# Antibody replacements at the surface of a Massilia DUF4180 protein

The target is a DUF4180 domain-containing protein from unclassified Massilia: MTTPADNILQLHGQNVLHCTADGPVISRPGDLNDLMGHAFGHKVCWLVLDKARLSPDFFVLRTRFAGEAIQKLITHGLKLAIVGDLSAELDASEALRDFIRESNRGSSVWFLADLPAVEVRLQHLN

The starting antibody Fv has heavy (H:) and light (L:) chains, each numbered sequentially: VH: EVQLVQSGAEVKKPGESLKISCKGSGYRFTYFFIGWVRQMPGKGLEWMGDIEPADSDTYYSEKFKVQVTISADKSISTAYLQWSSLKASDTAMYYCARDLKIYNLVLAYWGQGTLVTVSS VL: DIVMTQTPLSLSVTPGQPASISCRSSQSSLDEDDDPPVHWYLQKPGQSPQLLIYETSERFEGVPDRFSGSGSGTDFTLKISRVEAEDVGVYYCMQLGPYSDTFGQGTKVEIK

Structure prediction before any mutation:
Amino acid sequence: MTTPADNILQLHGQNVLHCTADGPVISRPGDLNDLMGHAFGHKVCWLVLDKARLSPDFFVLRTRFAGEAIQKLITHGLKLAIVGDLSAELDASEALRDFIRESNRGSSVWFLADLPAVEVRLQHLN
Amino acid sequence: EVQLVQSGAEVKKPGESLKISCKGSGYRFTYFFIGWVRQMPGKGLEWMGDIEPADSDTYYSEKFKVQVTISADKSISTAYLQWSSLKASDTAMYYCARDLKIYNLVLAYWGQGTLVTVSS
Amino acid sequence: DIVMTQTPLSLSVTPGQPASISCRSSQSSLDEDDDPPVHWYLQKPGQSPQLLIYETSERFEGVPDRFSGSGSGTDFTLKISRVEAEDVGVYYCMQLGPYSDTFGQGTKVEIK
Repeated sequence: MTTPADNILQLHGQNVLHCTADGPVISRPGDLNDLMGHAFGHKVCWLVLDKARLSPDFFVLRTRFAGEAIQKLITHGLKLAIVGDLSAELDASEALRDFIRESNRGSSVWFLADLPAVEVRLQHLN
Repeated sequence: EVQLVQSGAEVKKPGESLKISCKGSGYRFTYFFIGWVRQMPGKGLEWMGDIEPADSDTYYSEKFKVQVTISADKSISTAYLQWSSLKASDTAMYYCARDLKIYNLVLAYWGQGTLVTVSS
Repeated sequence: DIVMTQTPLSLSVTPGQPASISCRSSQSSLDEDDDPPVHWYLQKPGQSPQLLIYETSERFEGVPDRFSGSGSGTDFTLKISRVEAEDVGVYYCMQLGPYSDTFGQGTKVEIK
């Protein structure tokens, strides 16, 4: 059984594991294993994480946390949406701004304001 | 097509300065880290360090951090490796390489190499 | 610093036969769920290195399926199911660490 902070939702025909701010912080790629196991058991396509669930190191590209975490998820057939206000992080790094902009143009990794924004993006997918 | 084209071979004397280049094309230069790798004659590969060109954020192997300077000029999509005072032990092949994805630092695309020969 | 130890350092293989190269990381693995990935490169004679396998087991585009990678913890393996003449060269493993990136010392693969 997952924590109360992690909920399976169905949005526009897709199963989503929504991880709210109240759950444990993910500080390294290995911390994703329990969520991935939960996602696998329920045919989840998207993992939606509140920004508060991620160590600040996720948003520092040189730490390789984001790259390793994303690769781990993609290798296991999961897509990722991170929700929350990233204004401070974006102000601090041109590289992060570029990374987020390009990610949002794709179909596998998104950085959006909130869950409703995720719902809108999912509605516009094929 | 992603391409990394390095500057030509150099023959130098000990004590001289040198700056070699790595020009990226076929992609957005500031979106990817560029790493530098040394290969001494008859030896294996050694990671030297890398640069994130958008913010000019550099990181060096402990072995190399006082020996070389890594830099980039993003206006011309070029990374550099630079010595202020070459030693004979700097004789080697130097490769630049771009990461596979903008967030994982896997050296996927390699330049052709620049041979640096330092002899008196 | 991470030390990556490859075995064997040299391998002579009859064409069509399998080859296996091991790579061991000196990195501590007290975190059982957090396996550091390993990447594999081939440097053919006179050429730049080329990526073969990344993230321990993912083949880079254009790499034949006779190449496979596996491993966990500190022990990693590259396998070539049937060695061909074009596979001659030096194979390097590499691990990315939080403070340094390290290549193994290389394994030279020759035919016959």

Every structure here is predicted, and every verdict on binding is computed from the modelled interface rather than measured.

## The heavy-chain loops near the target's Leu61 and Phe99

Q: What does H:F33W, a larger aromatic ring in CDR-H1, do to the starting design?

A: The candidate ranks about the same. H:Phe33 rests against the target's Leu61 and Arg62, and tryptophan covers the same residues, while H:Asp57 loses its close fit against Arg62. The extra ring finds no new partner. The starting design remains the template, the best design so far and the basis for the next candidate.

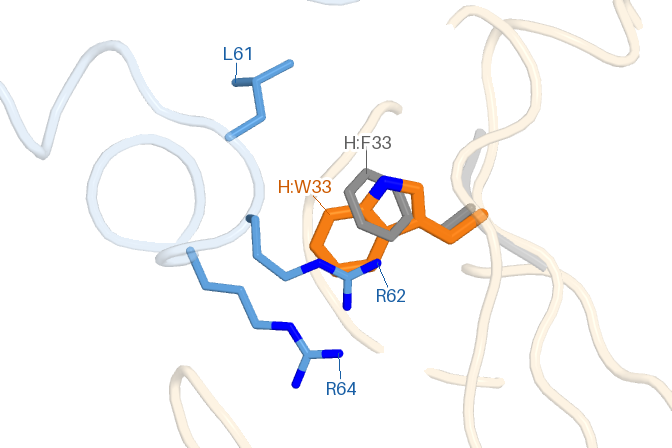
H:F33W is shown with the old side chain in gray, the new one in orange, and the target's Leu61, Arg62 and Arg64 in blue. In every panel, a dashed line is a polar contact in that particular model; the text goes by what most predictions agree on, which may be fewer bonds.

Q: How does H:Y103F, which removes a hydroxyl from CDR-H3, compare?

A: Predicted binding is essentially unchanged, so the template stays. H:Tyr103 lies against the target's Gly67, Ile70 and Phe99, whereas phenylalanine meets Leu61 and Phe99. H:Asp57 again loses its packing with the target's Arg62. The hydroxyl appears dispensable in this setting.

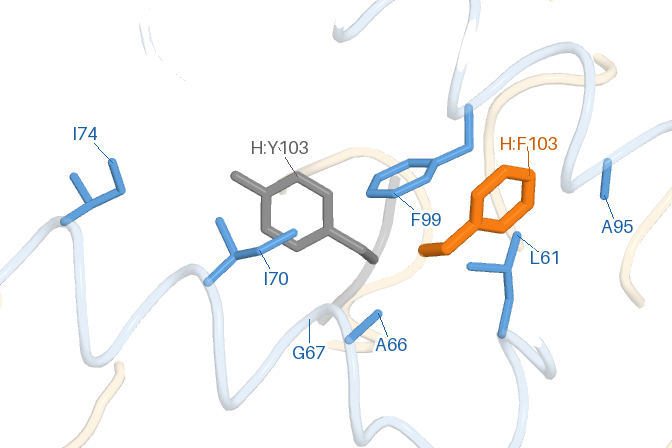
H:Y103F is shown among target residues including Leu61, Gly67, Ile70 and Phe99.

Q: What about H:I102Y, one position earlier?

A: This replacement is expected to enhance affinity. H:Ile102 reaches only the target's Phe99, while tyrosine also extends to Gly67, Ile70 and Gln71. Glycine leaves a helix surface open, and a flat ring plausibly suits that space. Although L:Leu96 loses contact with the target's Arg64, the candidate becomes the template.

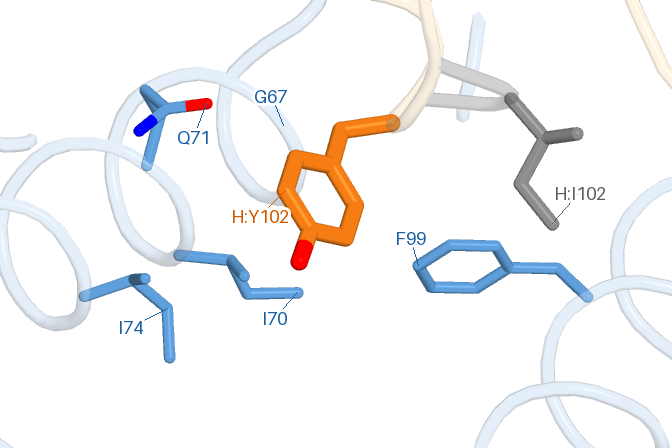
H:I102Y is shown with the target's Gly67, Ile70, Gln71, Ile74 and Phe99.

## CDR-H2 and CDR-L2

Q: What happens when H:D57W exchanges a small acid for a large aromatic?

A: The candidate ranks far worse and is set aside. H:Asp57 nestles against the target's Arg62, forming a salt bridge and a backbone hydrogen bond. With tryptophan, the prediction gives no reliable arrangement, so new contacts cannot be described. Lost charge pairing is a likely cause, and bulk may add to it.

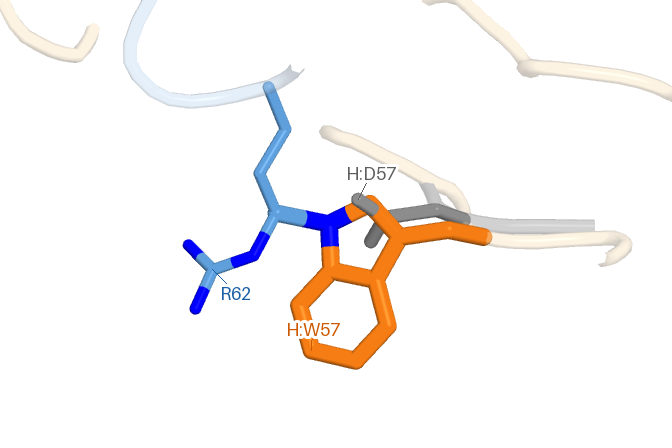
H:D57W is shown beside the target's Arg62.

Q: How does the template respond to H:A54Y in the same loop?

A: It is predicted to bind far worse, and alanine stays. H:Ala54 sits against the target's Glu94 and Ala95. Tyrosine adds Asp98, and H:Phe33 gains contact with the target's Arg64. However, the salt bridge from H:Lys74 to the target's Glu94 disappears, and H:Arg28 pairs with the target's Asp98 while approaching its similarly charged Arg101. The ring may shift a closely fitted surface, so added contacts need not mean a better fit.

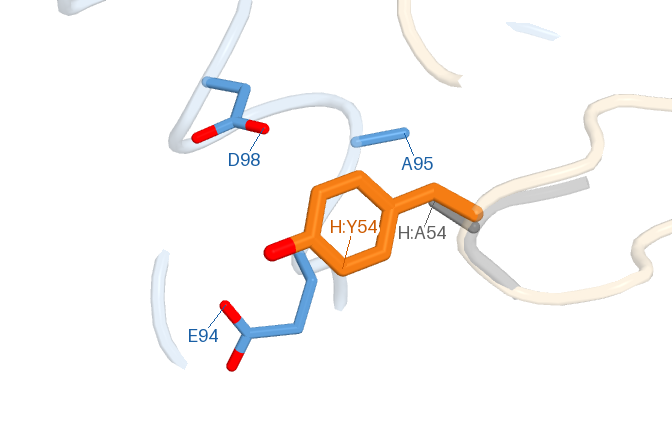
H:A54Y is shown with the target's Glu94, Ala95 and Asp98.

Q: On the light chain, what follows from L:E58H?

A: The replacement is expected to reduce affinity and is not kept. L:Glu58 only grazes the target's Thr75, and histidine has no consistent partner. Elsewhere, H:Asn104 gains a hydrogen bond to the target's Gln71, and L:Asp31 loses packing with the target's Arg28. These small shifts do not clearly explain the result.

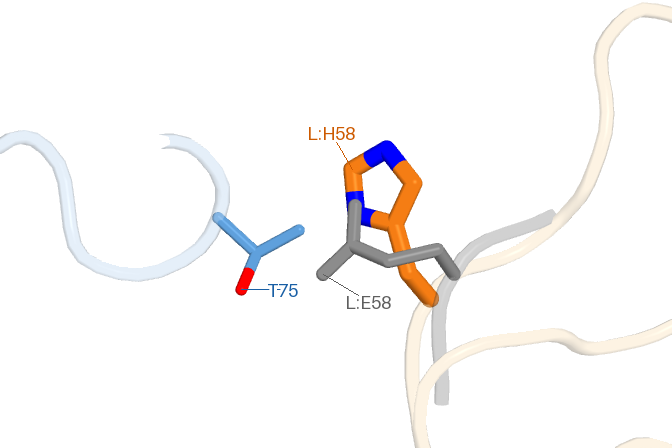
L:E58H is shown near the target's Thr75.

## CDR-H1, CDR-H2 and the base of CDR-H3

Q: Where does H:Y31H, with its smaller and more polar ring, rank?

A: It ranks better and joins H:I102Y in the template. H:Tyr31 leans on the target's Asp98 and Glu102 and hydrogen-bonds to Arg101. Histidine keeps the acidic neighbours without that bond, and L:Asp31 loses packing with the target's Arg28. Histidine may suit an acidic patch, especially if partly protonated, but the contacts alone do not account for the gain.

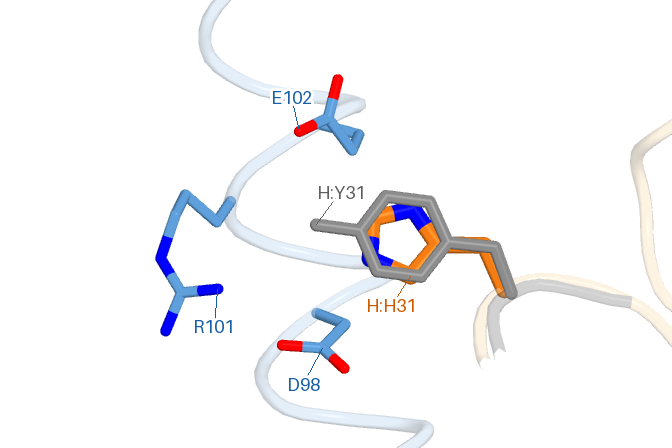
H:Y31H is shown with the target's Asp98, Arg101 and Glu102.

Q: What does H:D55A do, trimming an acid that lies close to the target's Glu94?

A: Predicted binding is far worse, so aspartate remains. Despite the nearby like charge, H:Asp55 hydrogen-bonds to the target's Ser93 and to the backbone of Glu94 and Ala95. Aspartate is well suited to the exposed backbone amides at the start of a helix. Alanine's side chain cannot make such bonds, which may be why this candidate has no dependable modelled placement.

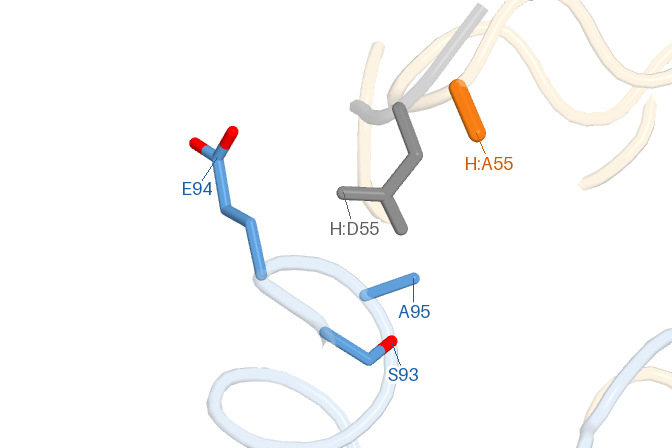
H:D55A is shown with the target's Ser93, Glu94 and Ala95.

Q: How does H:F33L, still hydrophobic but no longer aromatic, fare?

A: It ranks far worse and is dropped. In this template H:Phe33 lies against the target's Arg62, whereas leucine makes no lasting target contact. Arg62 also loses its salt bridge with H:Asp50 and its backbone hydrogen bond with H:Asp57. Since tryptophan is tolerated, a flat ring probably helps hold the arginine among its polar partners.

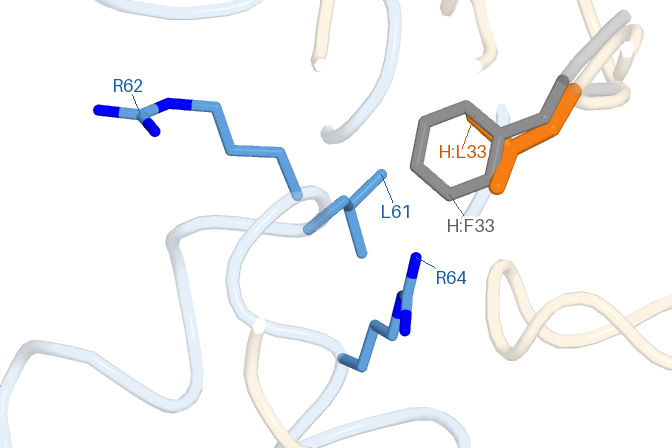
H:F33L is shown with the target's Leu61, Arg62 and Arg64.

Q: What if H:D57N removes a charge while keeping nearly the same shape?

A: This is expected to reduce affinity greatly, and the template stands. The salt bridge, backbone hydrogen bond and packing between H:Asp57 and the target's Arg62 all vanish, leaving asparagine without a stable partner. H:Tyr102 also loses the target's Gln71, though L:Asp34 settles against the target's Arg28. Taken with the tryptophan candidate, this points to a need for negative charge here.

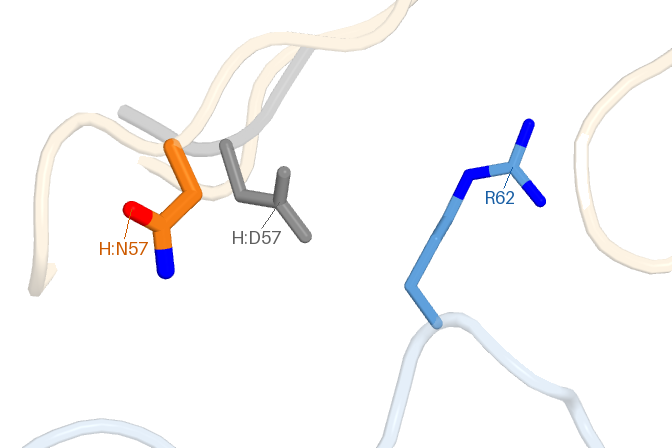
H:D57N is shown next to the target's Arg62.

Q: What comes of H:D99G at the base of CDR-H3?

A: The candidate is predicted to bind far worse and is not carried forward. Neither H:Asp99 nor glycine touches the target consistently, yet H:Tyr102 loses its hold on the target's Gly67, Ile70 and Gln71. The effect seems indirect: aspartate may support a loop shape that flexible glycine cannot maintain.

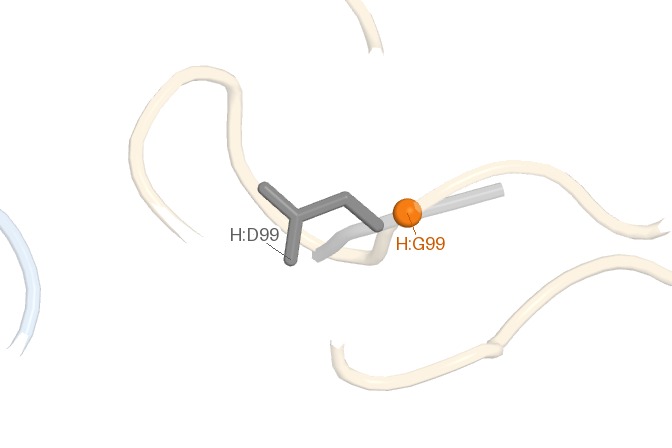
H:D99G is shown with no target residue near enough to be drawn.

Q: And H:I51L, which moves a side-chain branch in CDR-H2?

A: The ranking is about level, so isoleucine stays. Both side chains merely brush the target's Arg62. A backbone hydrogen bond appears between L:Asp33 and the target's Asn33, with no evident benefit.

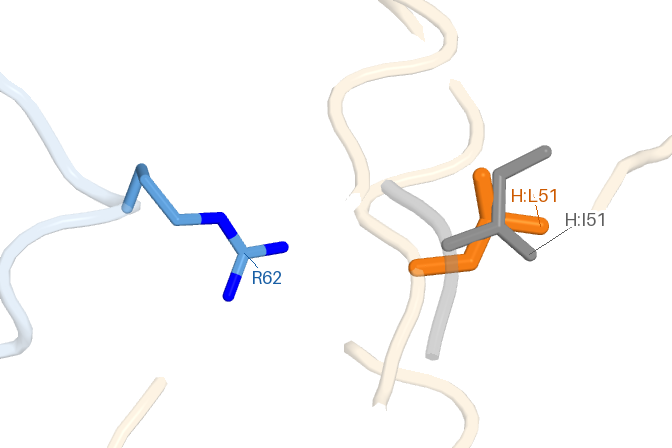
H:I51L is shown near the target's Arg62.

## The target surface from Leu61 to Gln71

Q: What is the effect of H:Y103L, an aliphatic side chain in place of a ring?

A: A large reduction in affinity is expected, and tyrosine is retained. H:Tyr103 now contacts the target's Leu61 and Phe99, as does leucine. The differences lie elsewhere: H:Tyr102 loses the target's Gly67 and Gln71, and L:Glu58 loses its Thr75 contact on the target, while L:Asp34 gains packing with the target's Arg28. The ring may brace its neighbour as well as cover the target.

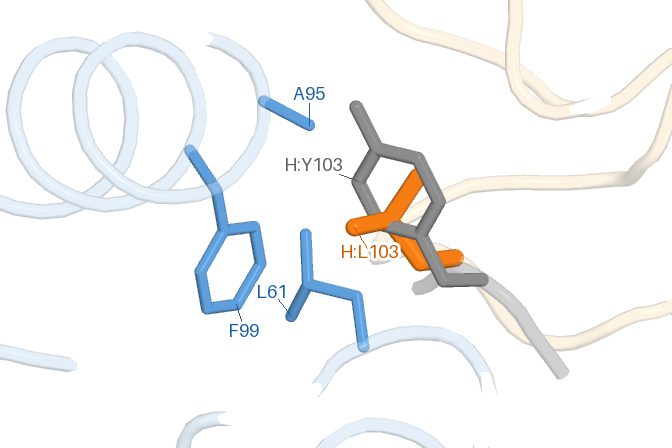
H:Y103L is shown with the target's Leu61, Ala95 and Phe99.

Q: How does the shorter, beta-branched side chain of H:Y103V compare with the template?

A: It ranks far worse and is also set aside. Valine gives up the target's Leu61 and Phe99 and only skims Arg64 and Gly67. H:Tyr102 loses the target's Gly67 and Gln71, and H:Asn104 loses Gly67 too, although L:Asp34 again moves against the target's Arg28. Of the replacements tried here, only phenylalanine holds level, which suggests that the aromatic ring matters.

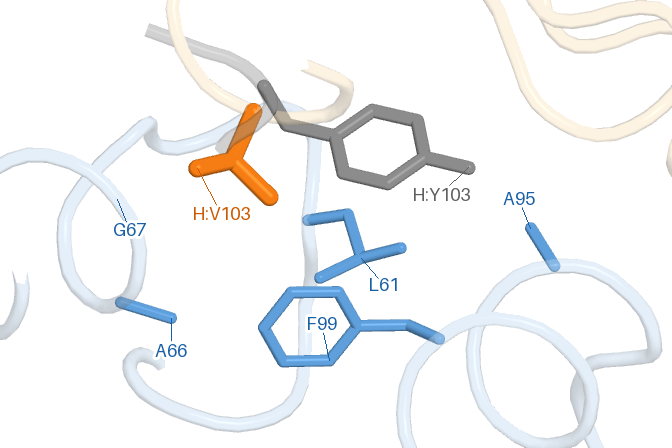
H:Y103V is shown among target residues including Leu61, Gly67 and Phe99.

Q: What happens when H:N104L turns a polar side chain into a nonpolar one?

A: The candidate is predicted to bind better and becomes the template. H:Asn104 touches the target's Gly67 and Glu68, and leucine extends that patch to Gln71. H:Lys101 gains a hydrogen bond to the same glutamine and L:Asp34 fits against the target's Arg28, while L:Asp101 loses its salt bridge with the target's Arg64. Leucine plausibly suits the hydrocarbon stems of glutamate and glutamine along this helix.

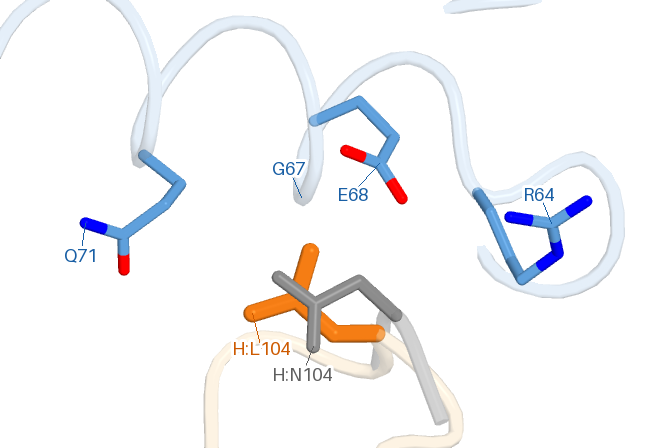
H:N104L is shown with the target's Arg64, Gly67, Glu68 and Gln71.

Q: What does H:F33N, a small polar amide in CDR-H1, do to this template?

A: It ranks worse, so phenylalanine stays. Where H:Phe33 lies against the target's Arg62, asparagine scarcely reaches it. H:Leu105 gains contact with that arginine, but H:Asp57 loses its salt bridge and backbone hydrogen bond to it. As with leucine, removing the ring seems to loosen the surrounding polar network.

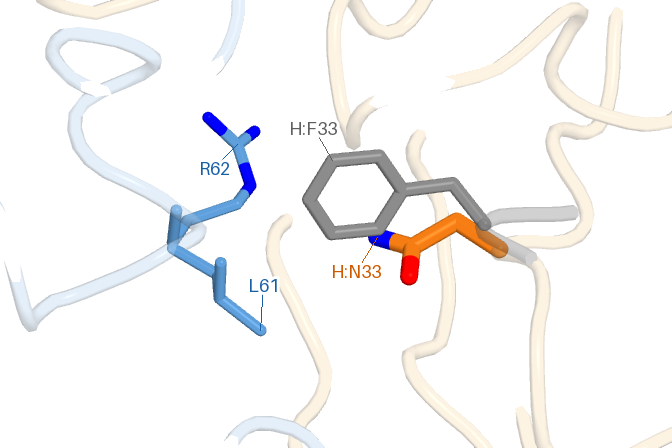
H:F33N is shown with the target's Leu61 and Arg62.

## The whole interface

The best design carries H:Y31H, H:I102Y and H:N104L. It ranks far better than the start, and its interface is predicted with confidence.

Its sequence is: VH: EVQLVQSGAEVKKPGESLKISCKGSGYRFTHFFIGWVRQMPGKGLEWMGDIEPADSDTYYSEKFKVQVTISADKSISTAYLQWSSLKASDTAMYYCARDLKYYLLVLAYWGQGTLVTVSS VL: DIVMTQTPLSLSVTPGQPASISCRSSQSSLDEDDDPPVHWYLQKPGQSPQLLIYETSERFEGVPDRFSGSGSGTDFTLKISRVEAEDVGVYYCMQLGPYSDTFGQGTKVEIK

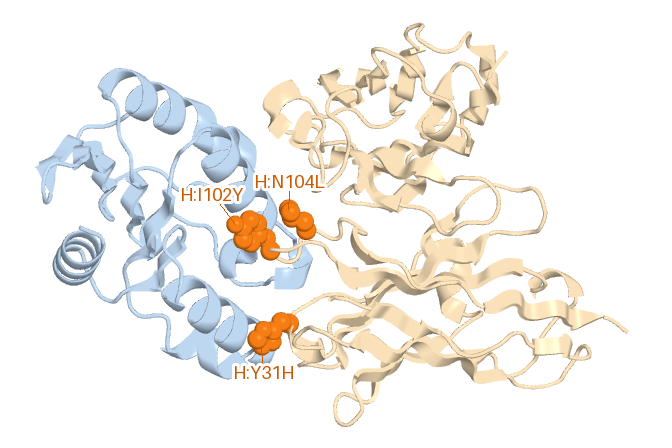
The whole final complex is shown with the target in pale blue, the binder in pale orange, and the side chains that differ from the start as orange spheres.

Around the target's Arg62, the predictions favor an aromatic ring at H:33 together with the negative charges of H:Asp50 and H:Asp57. At the target's Ser93 to Ala95, they favor a small residue at H:54 and a hydrogen-bonding aspartate at H:55. Beside the target's Asp98 and Glu102, histidine is preferred to tyrosine at H:31.

Across the target's Leu61, Gly67 to Gln71 and Phe99, the predictions favor tyrosine at H:102, an aromatic at H:103 and leucine at H:104, with H:Asp99 kept as a likely support for the loop. On the light chain, L:Asp31 and L:Asp34 pair with the target's Arg28, though neither is varied here, and glutamate is preferred to histidine at L:58.

For predicted binding, the changes to avoid are removing the ring at H:33 or H:103, giving up the aspartate at H:55, H:57 or H:99, and placing a bulky ring at H:54.